# Reading antibody mutations against UPF0235 protein APZ41_010240

The surface this antibody Fv covers takes in a largely hydrophobic loop near the target's N-terminus, the adjoining strands, and an acidic face of the C-terminal helix. The target is UPF0235 protein APZ41_010240, from Acetobacteraceae.

Target sequence: MSGGRTLFPLAWRVVPEGLELRVRAQPKARRPGITGVVEGADGPRLRVAVSPAPEDGRATRAVVEALAEALRVPPSAITLLAGAASREKTFRIQGEAEGLAAVLEQWA

Starting Fv: VH: EVQLVQSGAEVKKPGESLKISCKGSGYTFRYRPIGWVRQMPGKGLEWMGMIVPLRSKAYYSEKFKVQVTISADKSISTAYLQWSSLKASDTAMYYCARGAYNQYQGLAYWGQGTLVTVSS VL: DIVMTQTPLSLSVTPGQPASISCRSSQSVLYIDGKNLLHWYLQKPGQSPQLLIYEASNRASGVPDRFSGSGSGTDFTLKISRVEAEDVGVYYCMQQFQVAYTFGQGTKVEIK

The predicted pose of the binder on its target:
């Protein structure tokens, strides 16, 4: 089904707890990690490459681990808000928002 | 603390070009979308579009996308609204606006407005 | 585009009396986090618009508690429990759910 027409101007937004981050998971990657920003129908998403295992539950966990490493936060600080069965996922990341944003800026 | 300061009023003739500005201060300019809102004399508010300075990416209302150009200069924390050829119907008050701390909790910060008058 | 329809377009109110303004969106503005991306603004005569209510029901900083917002999905209401002279102006709803963002037509509130 054609999704909502919500357009997000950045892959993240500041929230009281830290950041809300929009991701596009890329399974089957040889080099896991954050690889850049891709433009989706509803705006930019941070592209996160993960291992070649394509299962949704494993993909979500792999994305959480890659984000935790890049942002230097524990995996428990990262909560999936939407997209369990989708490559397009939305997370809440607990932490100091400006510091998290500064790290993410390198891929903007 | 957050302030949006706009350039001064303009009186122009049809066919002339124009670029008006909105300078943001008191925050990290490159992270926050800045929008432009038109108000024709005696009329309501119309959202024209916005720019994300970090990405140099502008988004437009369909009505305005061929009429104006929205841009920004991160180095001086300034957003712009620009016409290549003004029409009398462009006579209006133009506001810049920025979202709240959470950018989806409304347009919390507004410039003072720039009155543009286009007449022969 | 999401069309925002306000009613009434004009109100004339006796000081101290309540006022109510309706805003209807052509599609739901409820986001996945449970928040309605629907905001209210007041533009006093000769001034820039100011944010009054965000996410349907939250008062912005400095807004008196006589202002309240309610509703969800497509139907929203702004209420002023006791209108004061300083409340004169034009009230706008706005959706921030989808670009292009859109305002309602405005409701002009005057004192009788």
């Amino acid at each position: 089904m054609s999704g909502g027409r919500t357009l997000f101007p950045l892959a993240w937004r500041v929230v009281p707890e830290g950041l809300e981050l929009r991701v596009r998971a890329q399974p089957k990657a040889r080099r896991p990690g954050i690889t850049g920003v891709v433009e989706g129908a509803d705006g930019p998403r941070l592209r996160v490459a993960v291992s070649p295992a394509p299962e949704d539950g494993r993909a979500t966990r792999a994305v959480v681990e890659a984000l935790a490493e890049a942002l230097r936060v524990p995996p428990s600080a990262i909560t999936l808000l939407a997209g369990a069965a989708s490559r397009e996922k939305t997370f809440r990341i607990q932490g100091e928002a400006e510091g998290l944003a500064a790290v993410l800026e390198q891929w903007a | 603390e957050v302030q949006l300061v706009q350039s001064g009023a303009e009186v122009k003739k049809p066919g002339e070009s124009l670029k008006i500005s909105c300078k943001g201060s008191g925050y990290t300019f490159r992270y926050r979308p800045i929008g432009w809102v038109r108000q024709m004399p005696g009329k309501g508010l119309e959202w024209m579009g916005m720019i994300v300075p970090l990405r140099s990416k502008a988004y437009y209302s369909e009505k305005f996308k061929v009429q104006v150009t929205i841009s920004a200069d991160k180095s001086i924390s300034t957003a712009y609204l620009q016409w290549s050829s003004l029409k009398a119907s462009d006579t209006a008050m133009y506001y810049c606006a920025r979202g709240a701390y959470n950018q989806y909790q409304g347009l919390a910060y507004w410039g003072q407005g720039t009155l543009v008058t286009v007449s022969s | 585009d999401i069309v925002m329809t306000q009613t009434p377009l004009s109100l004339s109110v006796t000081p101290g009396q309540p006022a109510s303004i309706s805003c209807r969106s052509s599609q739901s503005v409820l986001y996945i986090d449970g928040k309605n991306l629907l905001h209210w603004y007041l533009q006093k005569p000769g001034q820039s618009p100011q944010l009054l209510i965000y996410e349907a029901s939250n008062r912005a900083s400095g807004v008196p508690d006589r202002f309240s917002g309610s509703g969800s999905g497509t139907d929203f209401t702004l209420k002023i429990s006791r209108v004061e002279a300083e409340d004169v102006g034009v009230y706008y709803c706005m959706q921030q759910f989808q670009v292009a963002y859109t305002f309602g037509q405005g409701t002009k509130v005057e004192i009788k």

All the structures and binding effects here come from computational prediction, not from experiments. Numbering runs sequentially along each chain. Each mutant is built on and compared with the parent sequence, meaning the best design so far.

## Heavy-chain L54H

Introducing heavy-chain L54H lowers predicted affinity. This CDR-H2 leucine nestles against target W12, E105 and A108, while the histidine mutant has no reliable pose. A polar ring probably suits that partly greasy patch less well.

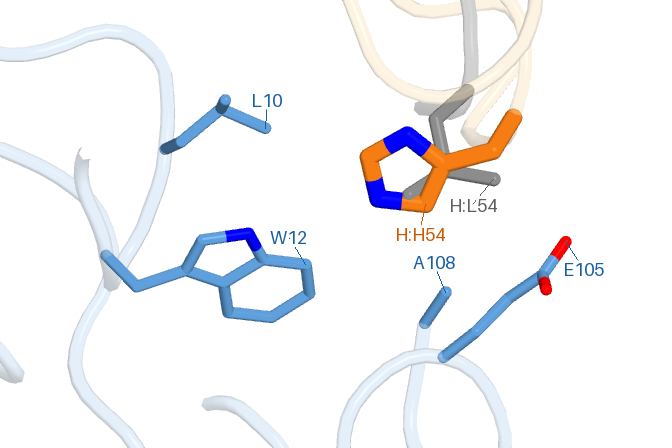
Heavy-chain L54H near target L10, W12, E105 and A108, with the old side chain gray, the new one orange and target residues blue. Throughout, dashed lines are the polar contacts of just the one model drawn; the description keeps to bonds found in a majority of the models.

## Heavy-chain L54E

Heavy-chain L54E is computed to be unfavorable. The antibody again cannot be placed with confidence. Glutamate would put a negative charge beside target E105 and give up hydrophobic packing against W12, either of which could hurt.

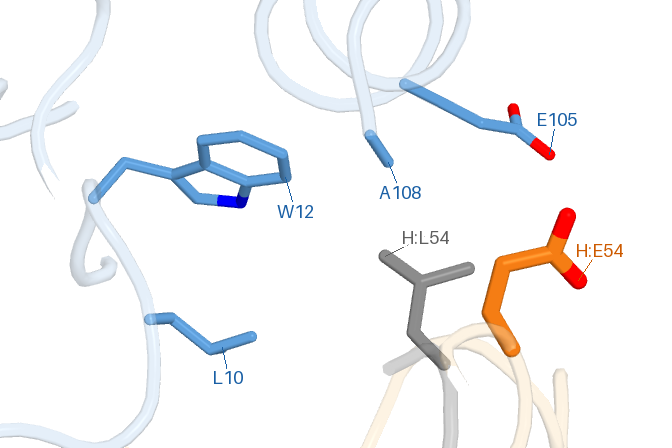
Heavy-chain L54E with target L10, W12, E105 and A108.

## Heavy-chain R30E

The heavy-chain R30E mutation compromises predicted affinity. The CDR-H1 arginine forms a salt bridge with target E105, and the mutant yields no dependable pose. Reversing the charge likely turns attraction into repulsion.

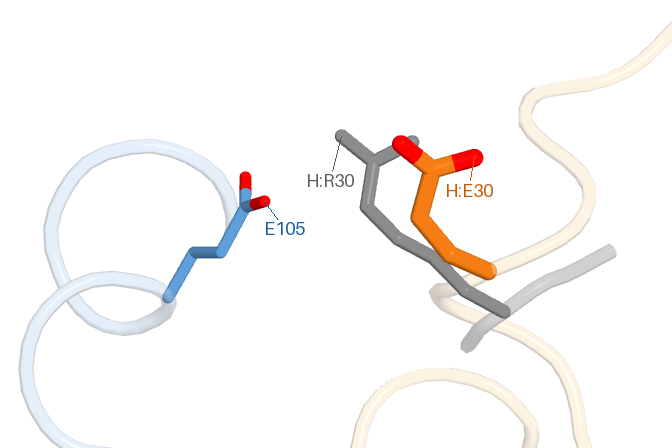
Heavy-chain R30E beside target E105.

## Heavy-chain M50W and light-chain Y31A

Combine heavy-chain M50W with light-chain Y31A, and the modelled hold is about the same. In CDR-H2, tryptophan keeps methionine's contact with target P9 and adds L7. In CDR-L1, alanine loses tyrosine's packing against target F8 and its hydrogen bond to E20.

The pose also shifts, adding hydrogen bonds to target E98 and V14 but breaking the salt bridge between light-chain D33 and target R13. Gains and losses may cancel, and neither mutation is kept.

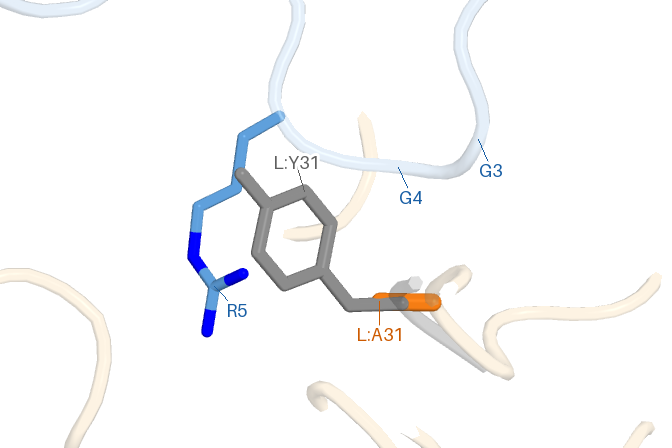
Light-chain Y31A near target G3, G4 and R5, with the old binder overlaid on the new pose.

## Heavy-chain R55S

With heavy-chain R55S installed, the antibody is predicted to be a poorer binder. This CDR-H2 arginine lies against target L10 and P44 and pairs with E39. The mutant has no trustworthy pose, but serine presumably lacks the reach and charge for those jobs.

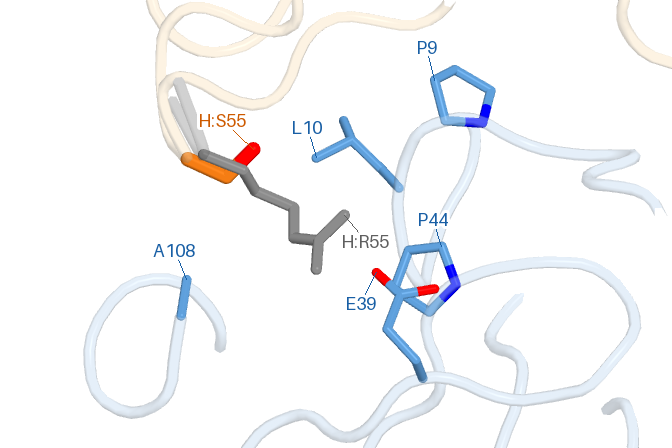
Heavy-chain R55S with target P9, L10, E39, P44 and A108.

## Heavy-chain N102S

For heavy-chain N102S, we'd expect stronger binding than the parent sequence's. In CDR-H3, asparagine's hydrogen bond to target R13 gives way to a serine that only grazes target V14, V15 and P16. New hydrogen bonds join the heavy-chain Q103 backbone to target R13, and heavy-chain T28 to target E98. The smaller residue may let the loop settle better, and it is carried forward.

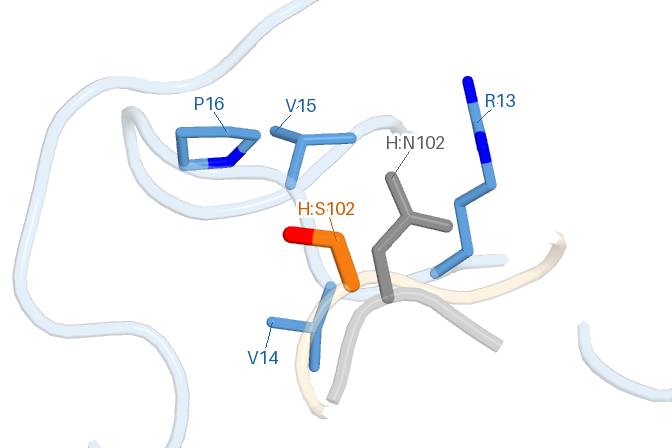
Heavy-chain N102S with target R13, V14, V15 and P16.

## Light-chain Q98S and A100L

Introducing light-chain Q98S and A100L raises predicted affinity. Both sit in CDR-L3. Serine rests against target R5, which glutamine only brushes, while neither residue at position 100 makes a lasting contact. The heavy-chain Q103 backbone bond to target R13 disappears. Both mutations are kept, though their contributions cannot be separated.

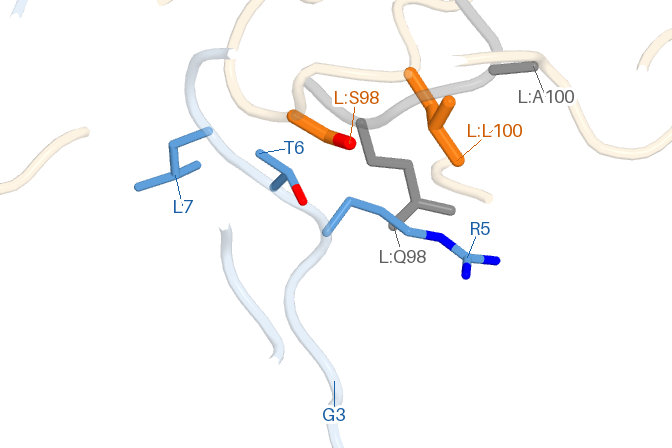
Light-chain Q98S and A100L with target G3, R5, T6 and L7.

## Heavy-chain Y104W

Heavy-chain Y104W has essentially no computed effect. Both CDR-H3 rings pack against target F8 and R13. Tryptophan trades a hydrogen bond to the target L7 backbone for contact with T6, apparently an even exchange. Tyrosine stays.

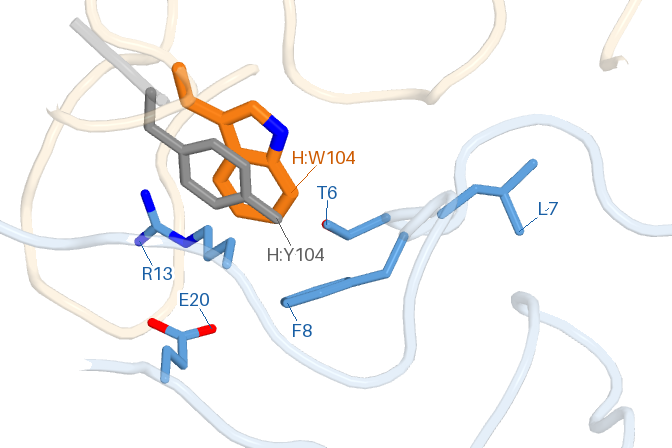
Heavy-chain Y104W with target T6, L7, F8, R13 and E20.

## Heavy-chain Y59K and Y104W

Together, heavy-chain Y59K and Y104W reduce predicted affinity. Lysine loses the CDR-H2 tyrosine's packing against target T6 and P9, while tryptophan retains target F8 and R13 but drops the L7 bond. Since Y104W alone is neutral, Y59K is the likelier cause. Neither is kept.

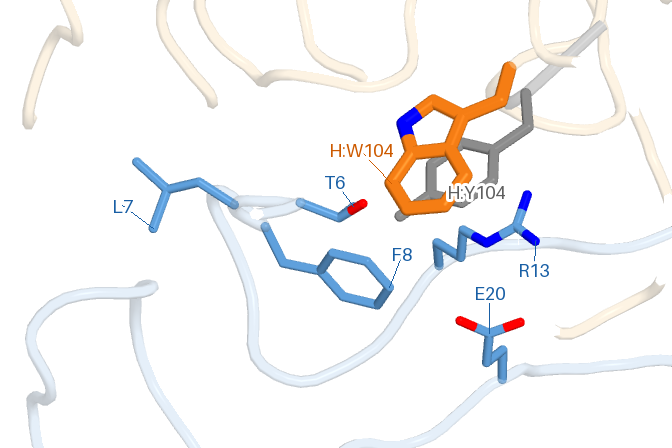
Heavy-chain Y104W in the double mutant, with target T6, L7, F8, R13 and E20.

## Heavy-chain G99L

Make the heavy-chain G99L mutation, and the modelled hold tightens. Neither residue consistently touches the target here, so the effect looks indirect, perhaps because leucine restricts a flexible CDR-H3. Heavy-chain Q103 gains contact with target V14. Heavy-chain Y104 gives up its bond to target L7, reaches V15 and hydrogen-bonds to E20. Light-chain D33 also stops crowding the like-charged target E20. G99L joins the parent sequence.

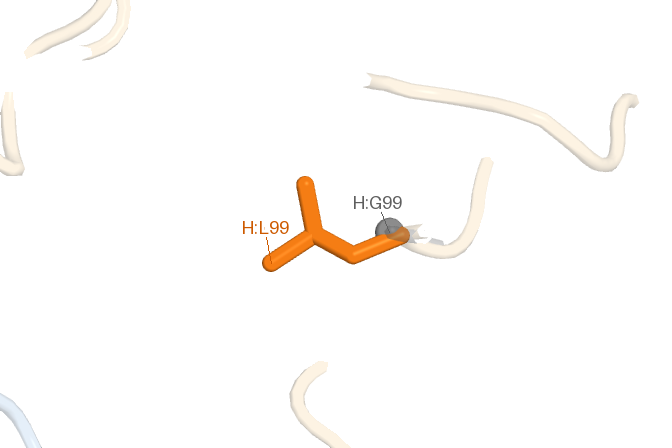
Heavy-chain G99L, with no target residue near enough to draw.

## Heavy-chain Y31N and light-chain I32S

With heavy-chain Y31N and light-chain I32S installed, the antibody is predicted to be a far poorer binder. The CDR-H1 tyrosine packs against target A101 and E105 and hydrogen-bonds to the latter, whereas asparagine merely skims the helix. In CDR-L1, serine loses isoleucine's contacts with target L81 and T90. CDR-H3 also sheds contacts along target V14 to P16. Either mutation could be responsible.

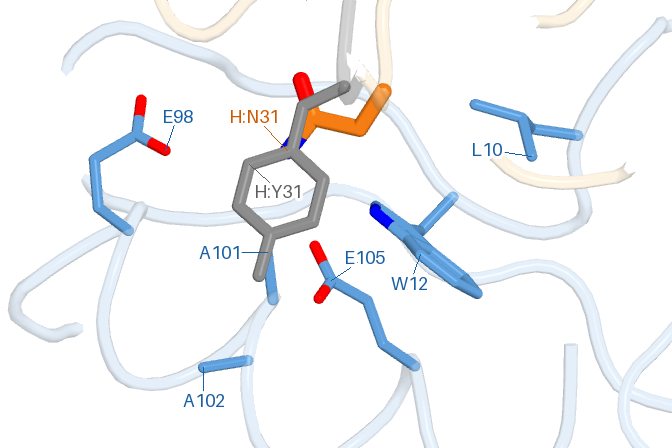
Heavy-chain Y31N with target L10, W12, E98, A101, A102 and E105.

## Heavy-chain Y104W on the G99L background

For heavy-chain Y104W in this background, we'd expect binding on par with the parent sequence's. Tryptophan preserves packing against target R13 and the bond to E20, but loses the R13 hydrogen bond and V15 contact. Heavy-chain Y31 picks up target E98, possibly compensating. Tyrosine stays again.

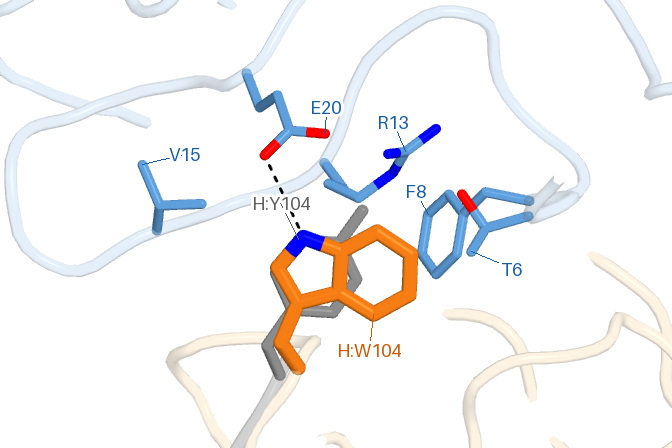
Heavy-chain Y104W with target T6, F8, R13, V15 and E20.

## Light-chain I32T

Introducing light-chain I32T sharply lowers predicted affinity. Threonine is branched like isoleucine but smaller and more polar, and it loses target L81 and T90. The same CDR-H3 contacts vanish as in the mutant carrying I32S, suggesting that this hydrophobic contact helps position the wider interface.

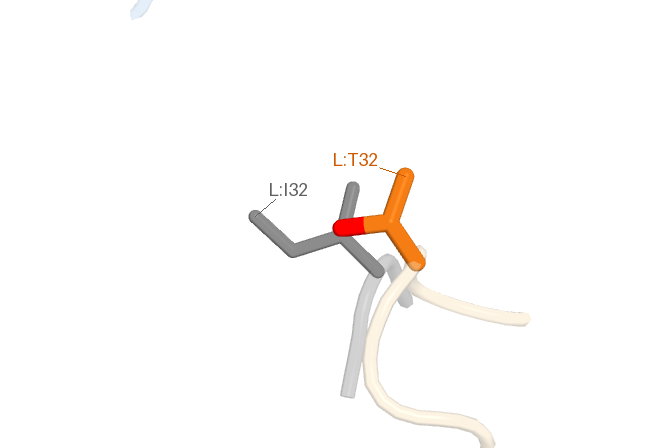
Light-chain I32T, with the old binder overlaid on the new pose and no target residue near enough to draw.

## Light-chain Y31F

Light-chain Y31F is computed to be highly unfavorable. Phenylalanine lacks the hydroxyl that bonds to target E20, and no convincing pose emerges. Alanine is tolerated here alongside heavy-chain M50W, in an earlier background and a shifted pose, so the need for that hydroxyl probably depends on context.

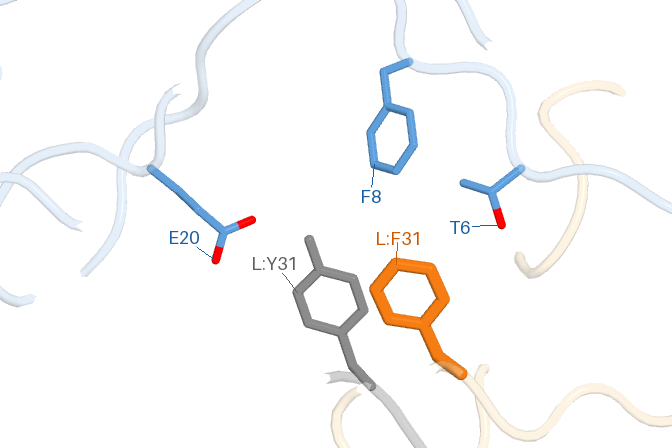
Light-chain Y31F with target T6, F8 and E20.

## Heavy-chain L54Y

The heavy-chain L54Y mutation severely compromises predicted affinity. Tyrosine still touches target E105 and A108, even adding a hydrogen bond to the E105 backbone, but loses W12. Taken with histidine and glutamate, this suggests the site prefers a compact aliphatic side chain.

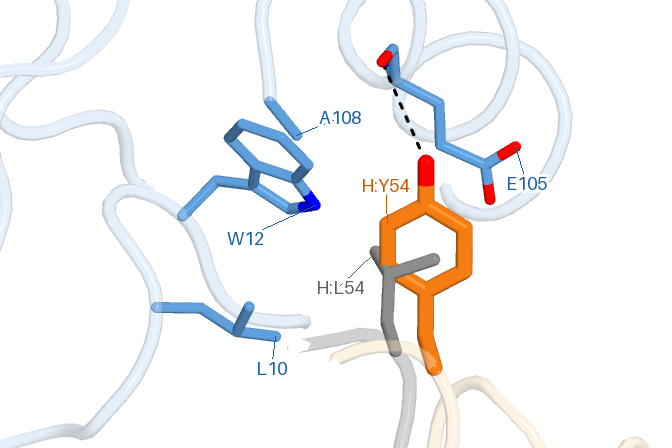
Heavy-chain L54Y with target L10, W12, E105 and A108.

## Heavy-chain R32Y

Swap in heavy-chain R32Y, and the modelled hold becomes much tighter. The CDR-H1 arginine leans on target V14, whereas tyrosine hydrogen-bonds to target E98. Neighboring heavy-chain Y31 gains packing against target E98 and a bond to the A102 backbone, and heavy-chain L54 reaches target L10. Better seating on the helix seems to outweigh lost contacts with target L7. R32Y is carried forward.

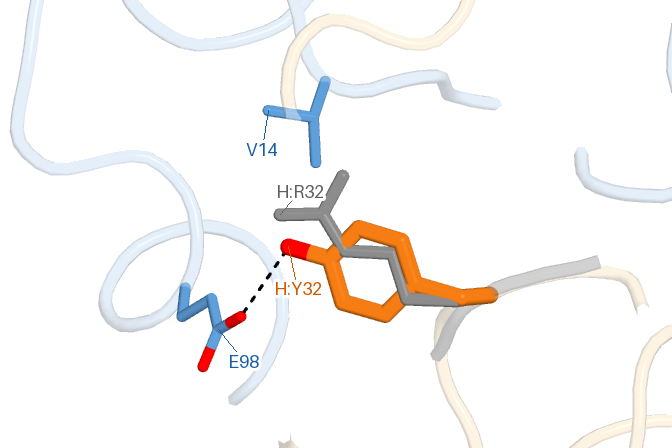
Heavy-chain R32Y with target V14 and E98.

## Heavy-chain R30Y and Y31H

With heavy-chain R30Y and Y31H installed, the prediction is a greatly inferior binder. Position 30 loses its salt bridge to target E105. Histidine still bonds to that glutamate but loses target E98, A101 and A102, and heavy-chain Y32 releases E98 too. Both mutations plausibly contribute.

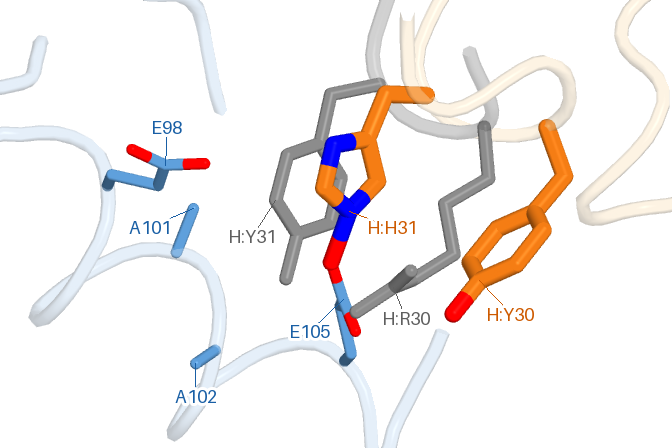
Heavy-chain R30Y and Y31H with target E98, A101, A102 and E105.

## Heavy-chain Y59G

For heavy-chain Y59G, we'd expect far weaker binding than the parent sequence's. Glycine has no side chain to lay against target T6 and P9, and heavy-chain P33, L99 and Q103 all lose target F8. As the lysine mutant also suggests, the ring probably helps hold the target's N-terminal loop.

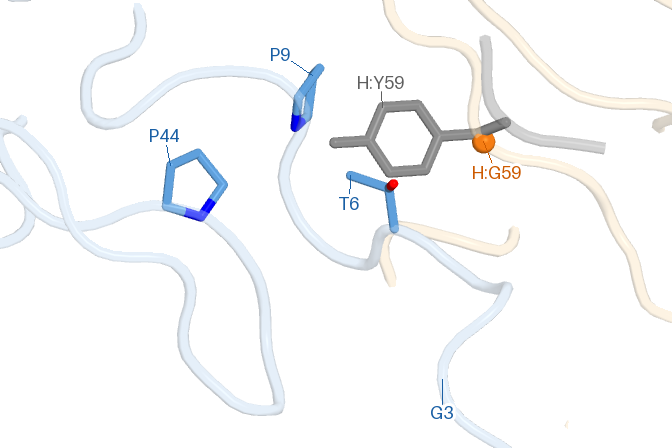
Heavy-chain Y59G with target G3, T6, P9 and P44.

## What this target wants

The best design carries heavy-chain R32Y, G99L and N102S plus light-chain Q98S and A100L, and is predicted to bind far better than the start.

Final Fv: VH: EVQLVQSGAEVKKPGESLKISCKGSGYTFRYYPIGWVRQMPGKGLEWMGMIVPLRSKAYYSEKFKVQVTISADKSISTAYLQWSSLKASDTAMYYCARLAYSQYQGLAYWGQGTLVTVSS VL: DIVMTQTPLSLSVTPGQPASISCRSSQSVLYIDGKNLLHWYLQKPGQSPQLLIYEASNRASGVPDRFSGSGSGTDFTLKISRVEAEDVGVYYCMQQFSVLYTFGQGTKVEIK

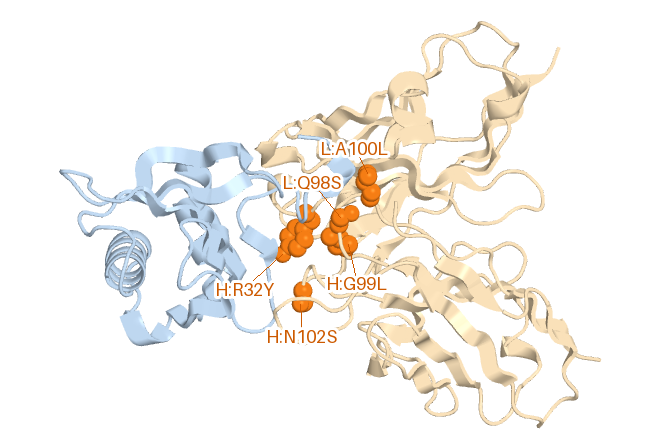
The final complex, with the target pale blue, the binder pale orange and side chains differing from the start as orange spheres.

Along the target's acidic helix, the predictions favor a positive charge at heavy-chain 30 and hydrogen-bonding tyrosines at heavy-chain 31 and 32. In CDR-H2, they favor leucine at 54 against target W12, arginine at 55 for target E39, and tyrosine at 59 over target P9. CDR-H3 does best with leucine at 99 and a small serine at 102, while 104 accepts tyrosine or tryptophan.

On the light chain, they favor tyrosine at 31 for target E20, hydrophobic isoleucine at 32 near target T90, and serine 98 paired with leucine 100.

The modelled outcomes argue against acidic residues near target E105, polar or bulky replacements for heavy-chain L54, smaller polar residues at light-chain 32, and removing the ring at heavy-chain 59.